# Changing an antibody's loops against a DUF1707 protein

The target is a DUF1707 domain-containing protein from Actinocatenispora. The site lies mostly on its strands, where acidic side chains mingle with arginines and other residues. The binder is an antibody Fv, numbered sequentially along each chain.

Target sequence: MHETGSLVPSDDDAAMVQQRASDTDRSQFAEVVQAAVGDGRLDLAEADDRLARVYAARTIAELTRIVADLGVTPGPTASGRSVLELRTRSARVRQEGAWEVPPHVVAEASSGQVRLDFTDAVCPHREVRVDATCRSGSILVIVPRGWAVRVEQQETRSGRVRNKVTEPARPGTPLILLYASTTSGRVVARYPYGRKGRVAR

Starting design: VH: EVQLVESGGGLIQPGGSLRLSCAASGLTIRRNDMSWVRQAPGKGLEWVSVLITIGITYYAGSVKGRFTISRDNSKNTLYLQMNSLRAEDTAVYYCARGPFTRGMNVWGQGTTVTVSS VL: DIQMTQSPSSLSASVGDRVTITCRASQSISFHLNWYQQKPGKAPKLLIYAADSLRSGVPSRFSGSGSGTDFTLTISSLQPEDFATYYCQQRYLFSVITFGPGTKVDIK

Folding the sequences together gives this model.
Amino acid sequence: MHETGSLVPSDDDAAMVQQRASDTDRSQFAEVVQAAVGDGRLDLAEADDRLARVYAARTIAELTRIVADLGVTPGPTASGRSVLELRTRSARVRQEGAWEVPPHVVAEASSGQVRLDFTDAVCPHREVRVDATCRSGSILVIVPRGWAVRVEQQETRSGRVRNKVTEPARPGTPLILLYASTTSGRVVARYPYGRKGRVAR
Amino acid sequence: EVQLVESGGGLIQPGGSLRLSCAASGLTIRRNDMSWVRQAPGKGLEWVSVLITIGITYYAGSVKGRFTISRDNSKNTLYLQMNSLRAEDTAVYYCARGPFTRGMNVWGQGTTVTVSS
Amino acid sequence: DIQMTQSPSSLSASVGDRVTITCRASQSISFHLNWYQQKPGKAPKLLIYAADSLRSGVPSRFSGSGSGTDFTLTISSLQPEDFATYYCQQRYLFSVITFGPGTKVDIK
Repeated sequence: MHETGSLVPSDDDAAMVQQRASDTDRSQFAEVVQAAVGDGRLDLAEADDRLARVYAARTIAELTRIVADLGVTPGPTASGRSVLELRTRSARVRQEGAWEVPPHVVAEASSGQVRLDFTDAVCPHREVRVDATCRSGSILVIVPRGWAVRVEQQETRSGRVRNKVTEPARPGTPLILLYASTTSGRVVARYPYGRKGRVAR
Repeated sequence: EVQLVESGGGLIQPGGSLRLSCAASGLTIRRNDMSWVRQAPGKGLEWVSVLITIGITYYAGSVKGRFTISRDNSKNTLYLQMNSLRAEDTAVYYCARGPFTRGMNVWGQGTTVTVSS
Repeated sequence: DIQMTQSPSSLSASVGDRVTITCRASQSISFHLNWYQQKPGKAPKLLIYAADSLRSGVPSRFSGSGSGTDFTLTISSLQPEDFATYYCQQRYLFSVITFGPGTKVDIK
């Protein structure tokens, strides 16, 4: 059985009835508590207390309150996932337009291409991990001006990893943490090319 | 040199709890994906958990809900909190760097956990 | 779940023999397969990552091949120090990491 990071809820109502939590909801909120231990926002004793409360919770409101000080509760795009995976063998695959960015994105191609275009994306995260892997194909990561890309790890043989995102980042914008691997292909991070109707800068 | 050193293993009764530690030198825990892998006596390797650099955690189905992977970046130490222990959790527990970009390319020596009444 | 099998489960061979170990995934894992060697009482040691990339410092008699579901580790000329158990490991999905059951290589 695959374990995927699964997330999140919403509320209704008149003061009378609270939306009830499912077993899936409790598991998703437990993952939020566990992640907070992993990145140091909670110690183990505090996490144990919160996990006990999560598994005992009967309503979404109770779950939300337990993790309220830990930051983002998952939205609909993230409700079943903490990761977006785009994989192709030989085709071109695109993620573009107004999409909600999860904290982890996986792009993989054998001989094809994956294009990740963050230009119009909604990104609620300060840091986003992008794992970009190809053999002879290509991975293209496009970010708006003002964002940053940092290559955390790279692996190549005859291929190339190029980060063309070199301008200073604006405060408060997302940082893309790029983990890149290619045999003979290309992994490229860059800004959008000029668009029709955009004011020349 | 890069080194991972596990500690905290021992003998514990079923239902008990134990915390394993993995102290790192020559690598920064915060900047690496870190895994726990276990090996029961006479058996093969079984992945337990991974903590990736952005703080997301994944668990094997057999331990989800009972085990928690974590780190303390100020001490450069990875942890595995094991609760509700069962006899089948008896194993040598290894910490390792990886497995994503270049496999699990650094391993500790292991620490032994024995769960028996 | 991605299940991994290895064949054979064990073998005996003479120094100098060519040894081939196979690993099969229950679904395509592309090239995301690693090979490890483990000697008795020791931690595993990475030999090969990404199906065919030899780790620095590993002797060139070791090689890996395959993609999709079928993968092979080859030792071109078995040496006495190659007595060990060999494990394949898939990392296709970040949420599920699976080792094969291992192949024990005994030297006659």

Every structure and outcome here is a computed prediction, untested by experiment. Each candidate is built on the current lead, initially the starting design, and compared with it.

## Heavy-chain I52T; light-chain F31W, D52F and S95D

Problem: How do heavy-chain I52T and light-chain F31W, D52F and S95D fare together?

Solution: The candidate is a much poorer predicted binder and is dropped. Originally, heavy-chain I52 touches target H104, light-chain F31 lies against target T133 and R135, and light-chain D52 forms salt bridges with target R135 and R157. Phenylalanine cannot replace those charge pairs, but the candidate's placement is too uncertain to trace the cause.

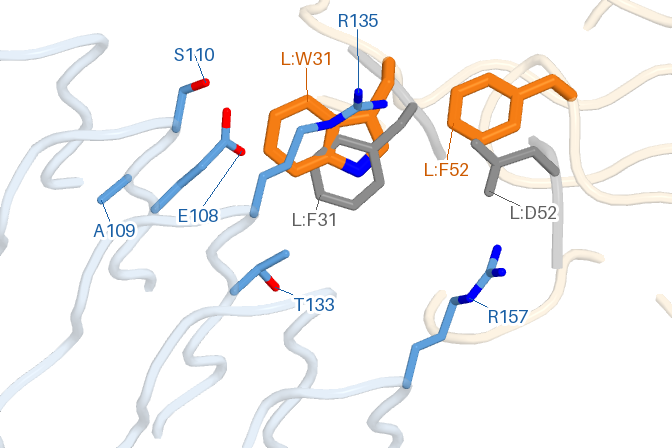
Light-chain F31W and D52F near target T133, R135 and R157, with old side chains gray, new ones orange and target residues blue. Dashes in these pictures mark polar contacts in a single prediction; the text goes by what most predictions agree on, which may be fewer bonds.

## Heavy-chain I56V and P99M; light-chain Y92F and L93S

Problem: What comes of heavy-chain I56V and P99M with light-chain Y92F and L93S?

Solution: This is a better predicted binder and becomes the current lead. Heavy-chain V56 still meets target P103, while M99 grazes target Q153. Light-chain F92 keeps the packing and backbone hydrogen bond with target R87, neither of which needs a hydroxyl. Light-chain S93 trades target H2 for faint contact with E85 and R87. Unchanged heavy-chain Y58 now engages target V83 and H104. No single change can claim the gain.

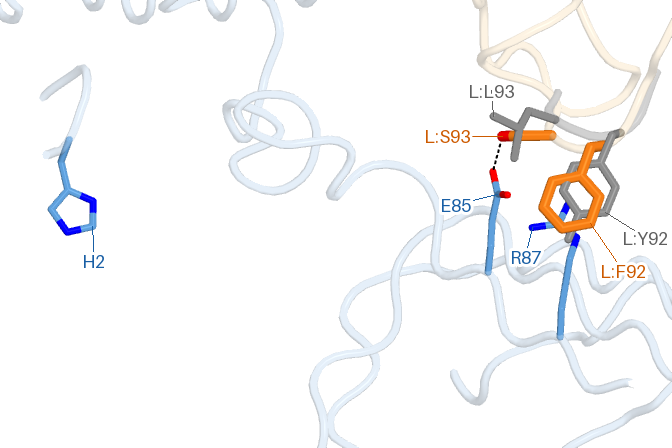
Light-chain Y92F and L93S with target H2, E85 and R87.

## Heavy-chain T53I; light-chain F31Y

Problem: How does pairing heavy-chain T53I with light-chain F31Y turn out?

Solution: The pair makes a far poorer predicted binder. Heavy-chain T53 hydrogen-bonds to target R129 and Y179, whereas isoleucine, lacking a hydroxyl, only rests against Y179. Light-chain Y31 gains a hydrogen bond to the target C134 backbone, but light-chain D52 loses its salt bridge to target R135. The lost polar contacts may outweigh the new one.

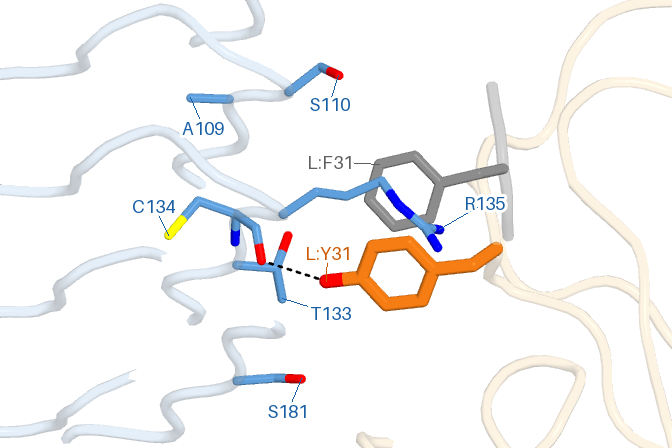
Light-chain F31Y beside target T133, C134 and R135.

## Light-chain F94Y

Problem: What does light-chain F94Y do alone?

Solution: It yields a better predicted binder, which takes over as the current lead. The ring stays against target H104 and V106, and the residue adds hydrogen bonds to target R129 and, through its backbone, E85. Tyrosine probably suits this spot because it preserves the packing while offering the arginine a polar partner.

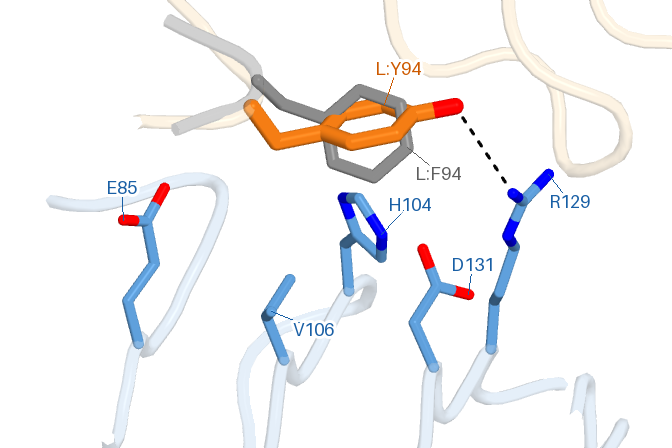
Light-chain F94Y among target E85, H104, V106 and R129.

## Heavy-chain I54S; light-chain F92Y

Problem: Where do heavy-chain I54S and light-chain F92Y take the design?

Solution: The result is a much poorer predicted binder. Heavy-chain I54 nestles against target P103, H104 and R129, but the smaller serine only skims P103 and R129. Light-chain Y92 makes the same contacts with target R87 as phenylalanine. Lost heavy-chain packing is the likelier cause, though it is not isolated.

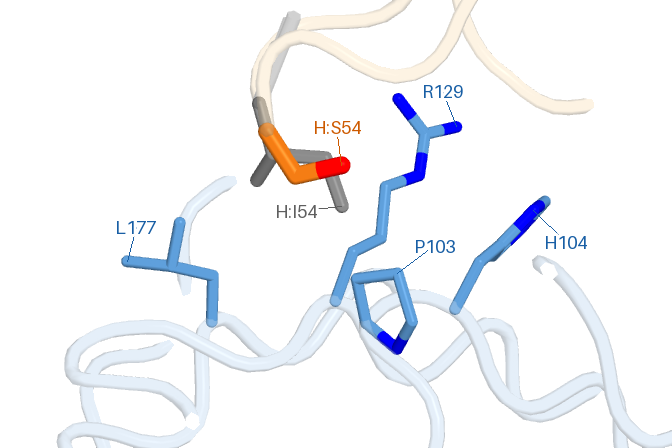
Heavy-chain I54S near target P103, H104 and R129.

## Heavy-chain T101V; light-chain R91D

Problem: What happens with heavy-chain T101V and light-chain R91D?

Solution: A better predicted binder emerges, and both changes enter the current lead. Heavy-chain T101 hydrogen-bonds to target E155; valine, similar in shape but nonpolar, instead packs against E155 and S181. Neighboring heavy-chain F100 gains a backbone hydrogen bond to target Q153. Light-chain position 91 has no consistent target contact either way, so any contribution from its charge reversal is unexplained.

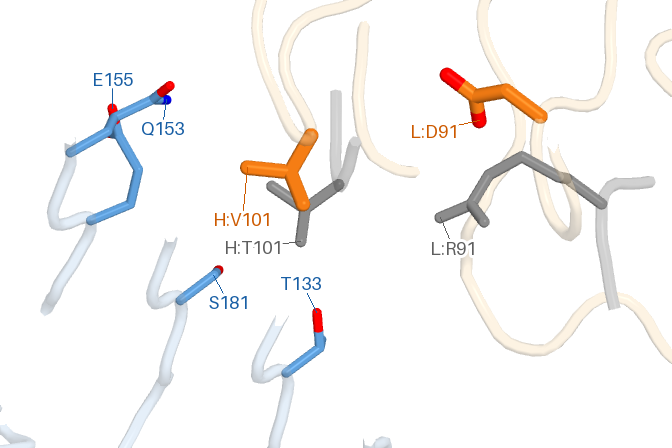
Heavy-chain T101V and light-chain R91D, shown with target Q153, E155 and S181.

## Heavy-chain G55V and F100M; light-chain S30Y and D52V

Problem: What follows from heavy-chain G55V and F100M plus light-chain S30Y and D52V?

Solution: The candidate is a far poorer predicted binder. In the current lead, heavy-chain F100 covers target D131, Q153, Y179, A180 and S181. Light-chain S30 hydrogen-bonds to target E108, and D52 pairs with target R157. Losing a broad ring and a charge could both matter, but no reliable pose is available to check.

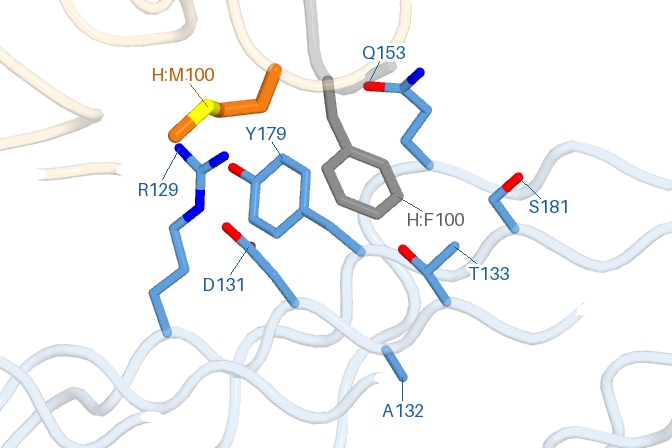
Heavy-chain F100M laid onto the earlier design's pose, near target D131, Q153, Y179 and S181.

## Heavy-chain R30T and I52F

Problem: How does the design respond to heavy-chain R30T and I52F?

Solution: It becomes a poorer predicted binder. Threonine gives up the arginine's glancing contact with target E127. Phenylalanine keeps the isoleucine's contact with target H104 but not R129. Heavy-chain Y58 also stops packing against target H104, and light-chain Y94 loses its bond to target R129, suggesting that the larger ring disturbs its neighbors.

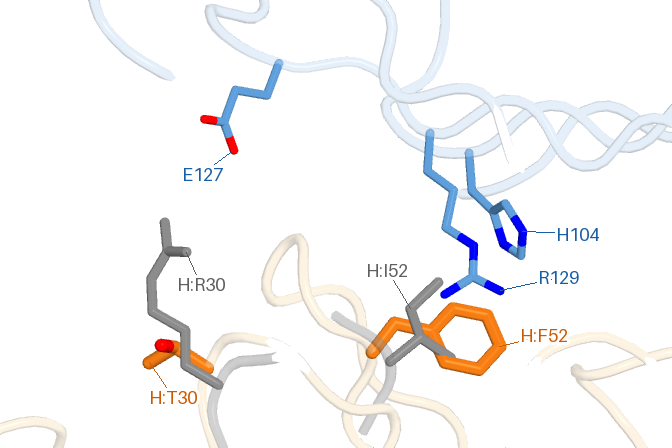
Heavy-chain I52F and R30T with target H104, E127 and R129.

## Light-chain H32Y

Problem: What is the effect of light-chain H32Y?

Solution: This one change gives a much poorer predicted binder. Histidine packs against and hydrogen-bonds to target E108, while tyrosine does both with target T133 instead. The pose shifts, and light-chain S95 replaces S93 in bonding to target E85. Tyrosine's length and polar tip may pull the antibody out of register.

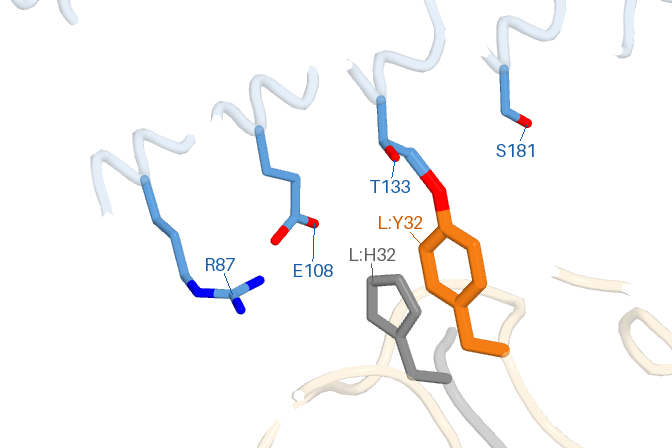
Light-chain H32Y near target E108 and T133.

## Heavy-chain I52P and Y58F

Problem: What do heavy-chain I52P and Y58F produce?

Solution: They produce a far poorer predicted binder. Proline loses the isoleucine's packing with target H104 and R129. Phenylalanine loses the tyrosine's packing and hydrogen bond with H104 and just brushes target V83. Heavy-chain V56 also leaves target P103. New contacts elsewhere apparently cannot make up for this loop's loosened grip.

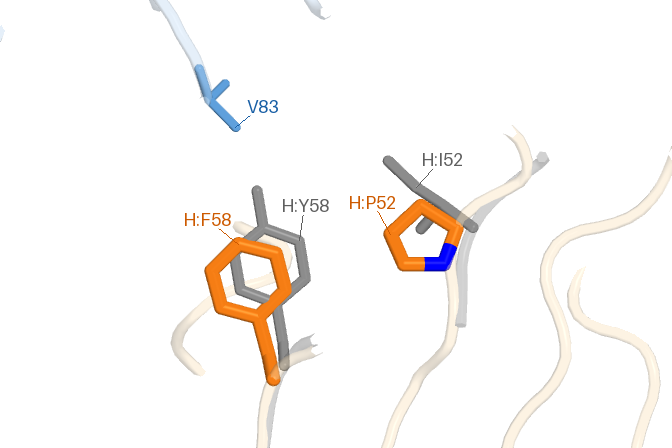
Heavy-chain Y58F and I52P with target V83, the old binder laid onto the new pose.

## Heavy-chain I52N and Y59F

Problem: How about heavy-chain I52N together with Y59F?

Solution: Here the predicted binder is much poorer. Asparagine only grazes target H104 and R129, where isoleucine sits snugly, and heavy-chain Y58 stops packing against H104. Heavy-chain position 59 has no lasting target contact in either form, so the polar replacement at 52 is the likelier cause.

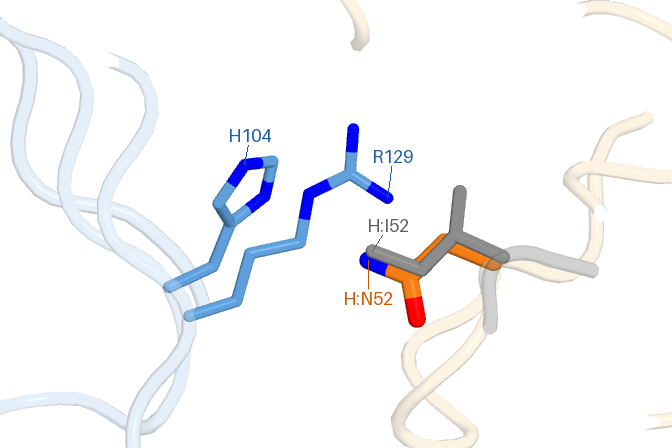
Heavy-chain I52N beside target H104 and R129.

## Heavy-chain V101I; light-chain H32K

Problem: How do heavy-chain V101I and light-chain H32K compare with the current lead?

Solution: Predicted binding is about the same, and the current lead stays. Isoleucine preserves valine's packing with target E155 and S181. Lysine swaps histidine's hydrogen bond for a salt bridge to target E108 and touches target T133, but brings positive charge close to target R87. Attraction and repulsion may roughly cancel.

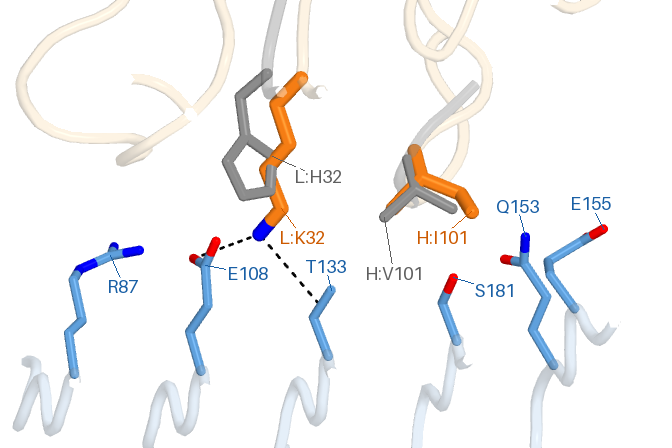
Light-chain H32K and heavy-chain V101I with target R87, E108, E155 and S181.

## Heavy-chain V56S, Y59S and F100H; light-chain H32W

Problem: What results from heavy-chain V56S, Y59S and F100H alongside light-chain H32W?

Solution: Together they give a far poorer predicted binder. The pose moves, and heavy-chain H100 abandons phenylalanine's broad patch for a hydrogen bond to target E108. Heavy-chain S56 hardly reaches target P103, and V101 leaves target S181. Light-chain W32 retains its hold on target E108, so lost heavy-chain packing seems the stronger explanation.

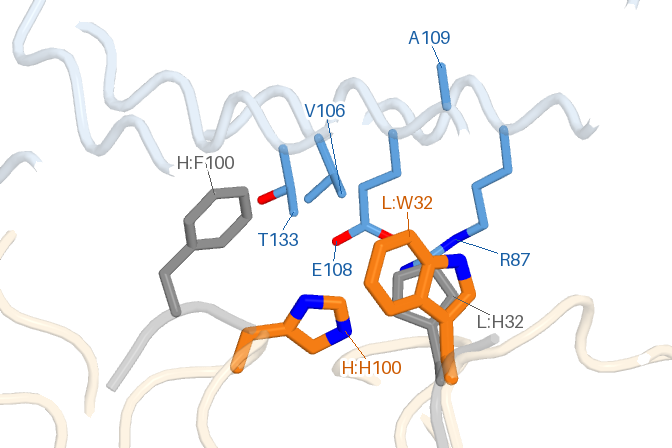
Heavy-chain F100H and light-chain H32W near target E108 and T133, the old binder laid onto the new pose.

## Heavy-chain V101S

Problem: What does heavy-chain V101S do by itself?

Solution: A poorer predicted binder results. Valine packs against target E155 and S181, but serine manages only a light touch on S181. The pose shifts, and heavy-chain Y58 loses its packing with target H104. Since isoleucine keeps valine's contacts, position 101 appears to need nonpolar bulk.

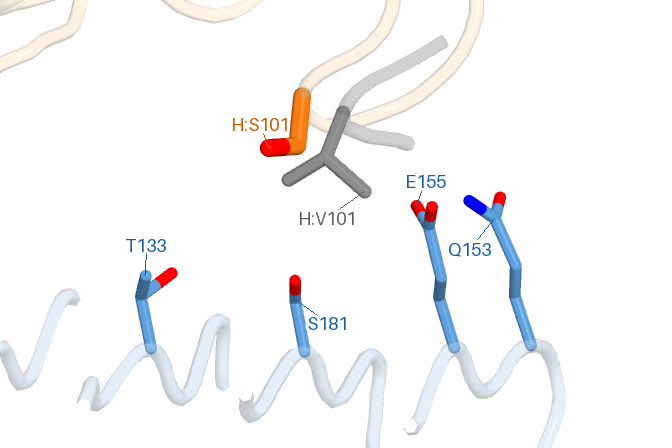
Heavy-chain V101S near target E155 and S181.

## Heavy-chain V56I and V101T; light-chain F92Y and S93L

Problem: What if heavy-chain V56I and V101T join light-chain F92Y and S93L, restoring four starting residues?

Solution: The combination is a much poorer predicted binder. Heavy-chain I56 and light-chain Y92 keep their positions' contacts. However, heavy-chain T101 only skims the target, light-chain L93 loses serine's hydrogen bond to target E85, and heavy-chain Y58 no longer packs against target V83 or H104. The cost may be shared among these losses.

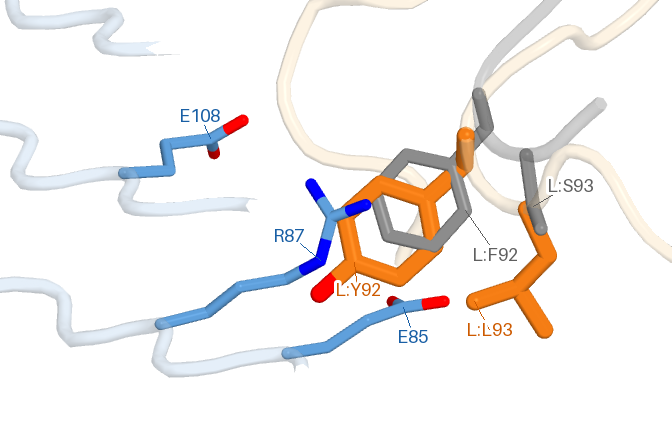
Light-chain F92Y and S93L beside target E85 and R87.

## Heavy-chain M99Y and F100P; light-chain S30F and Y94Q

Problem: How do heavy-chain M99Y and F100P fare with light-chain S30F and Y94Q?

Solution: They leave a far poorer predicted binder. Heavy-chain Y99 gains packing with target Q153 and Y179, and light-chain F30 trades a hydrogen bond for packing around target E108. But heavy-chain P100 and light-chain Q94 make only faint contacts, and the bond from position 94 to target R129 disappears. The new rings apparently cannot replace the old.

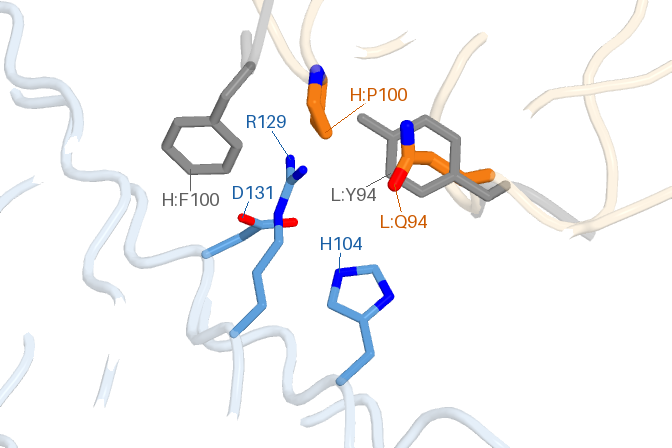
Heavy-chain F100P and light-chain Y94Q near target H104, R129 and D131, the old binder laid onto the new pose.

## The overall best design

The current lead finishes as a far better predicted binder than the start, with a confidently modelled interface. It carries heavy-chain I56V, P99M and T101V and light-chain R91D, Y92F, L93S and F94Y.

Final design: VH: EVQLVESGGGLIQPGGSLRLSCAASGLTIRRNDMSWVRQAPGKGLEWVSVLITIGVTYYAGSVKGRFTISRDNSKNTLYLQMNSLRAEDTAVYYCARGMFVRGMNVWGQGTTVTVSS VL: DIQMTQSPSSLSASVGDRVTITCRASQSISFHLNWYQQKPGKAPKLLIYAADSLRSGVPSRFSGSGSGTDFTLTISSLQPEDFATYYCQQDFSYSVITFGPGTKVDIK

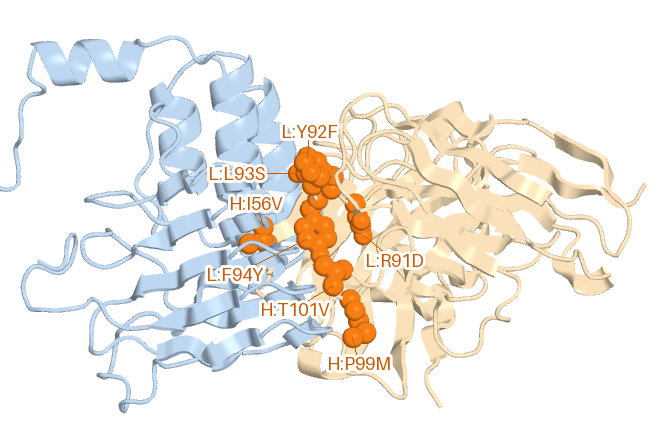
The whole final complex, target pale blue and binder pale orange, with side chains that differ from the start as orange spheres.

## What this target wants from a binder

Around target P103, H104 and R129, the predictions favor branched nonpolar side chains at heavy-chain 52, 54 and 56, with hydrogen bonds from heavy-chain T53 and Y58 and light-chain Y94. Around target Q153, E155, Y179 and S181, they favor phenylalanine at heavy-chain 100 and valine or isoleucine at 101.

Polar partners complete the modelled interface: light-chain S30 and H32 for target E108, S93 for target E85, the F92 backbone for target R87, and D52 for target R157. Heavy-chain D33 and R102, never varied, pair with target R129 and E155.

The predictions argue against tyrosine at light-chain 32 and serine at heavy-chain 101, each tested alone. On the weaker evidence of combined changes, they also disfavor replacing heavy-chain I52 or F100, shrinking I54, or removing the hydroxyl of T53.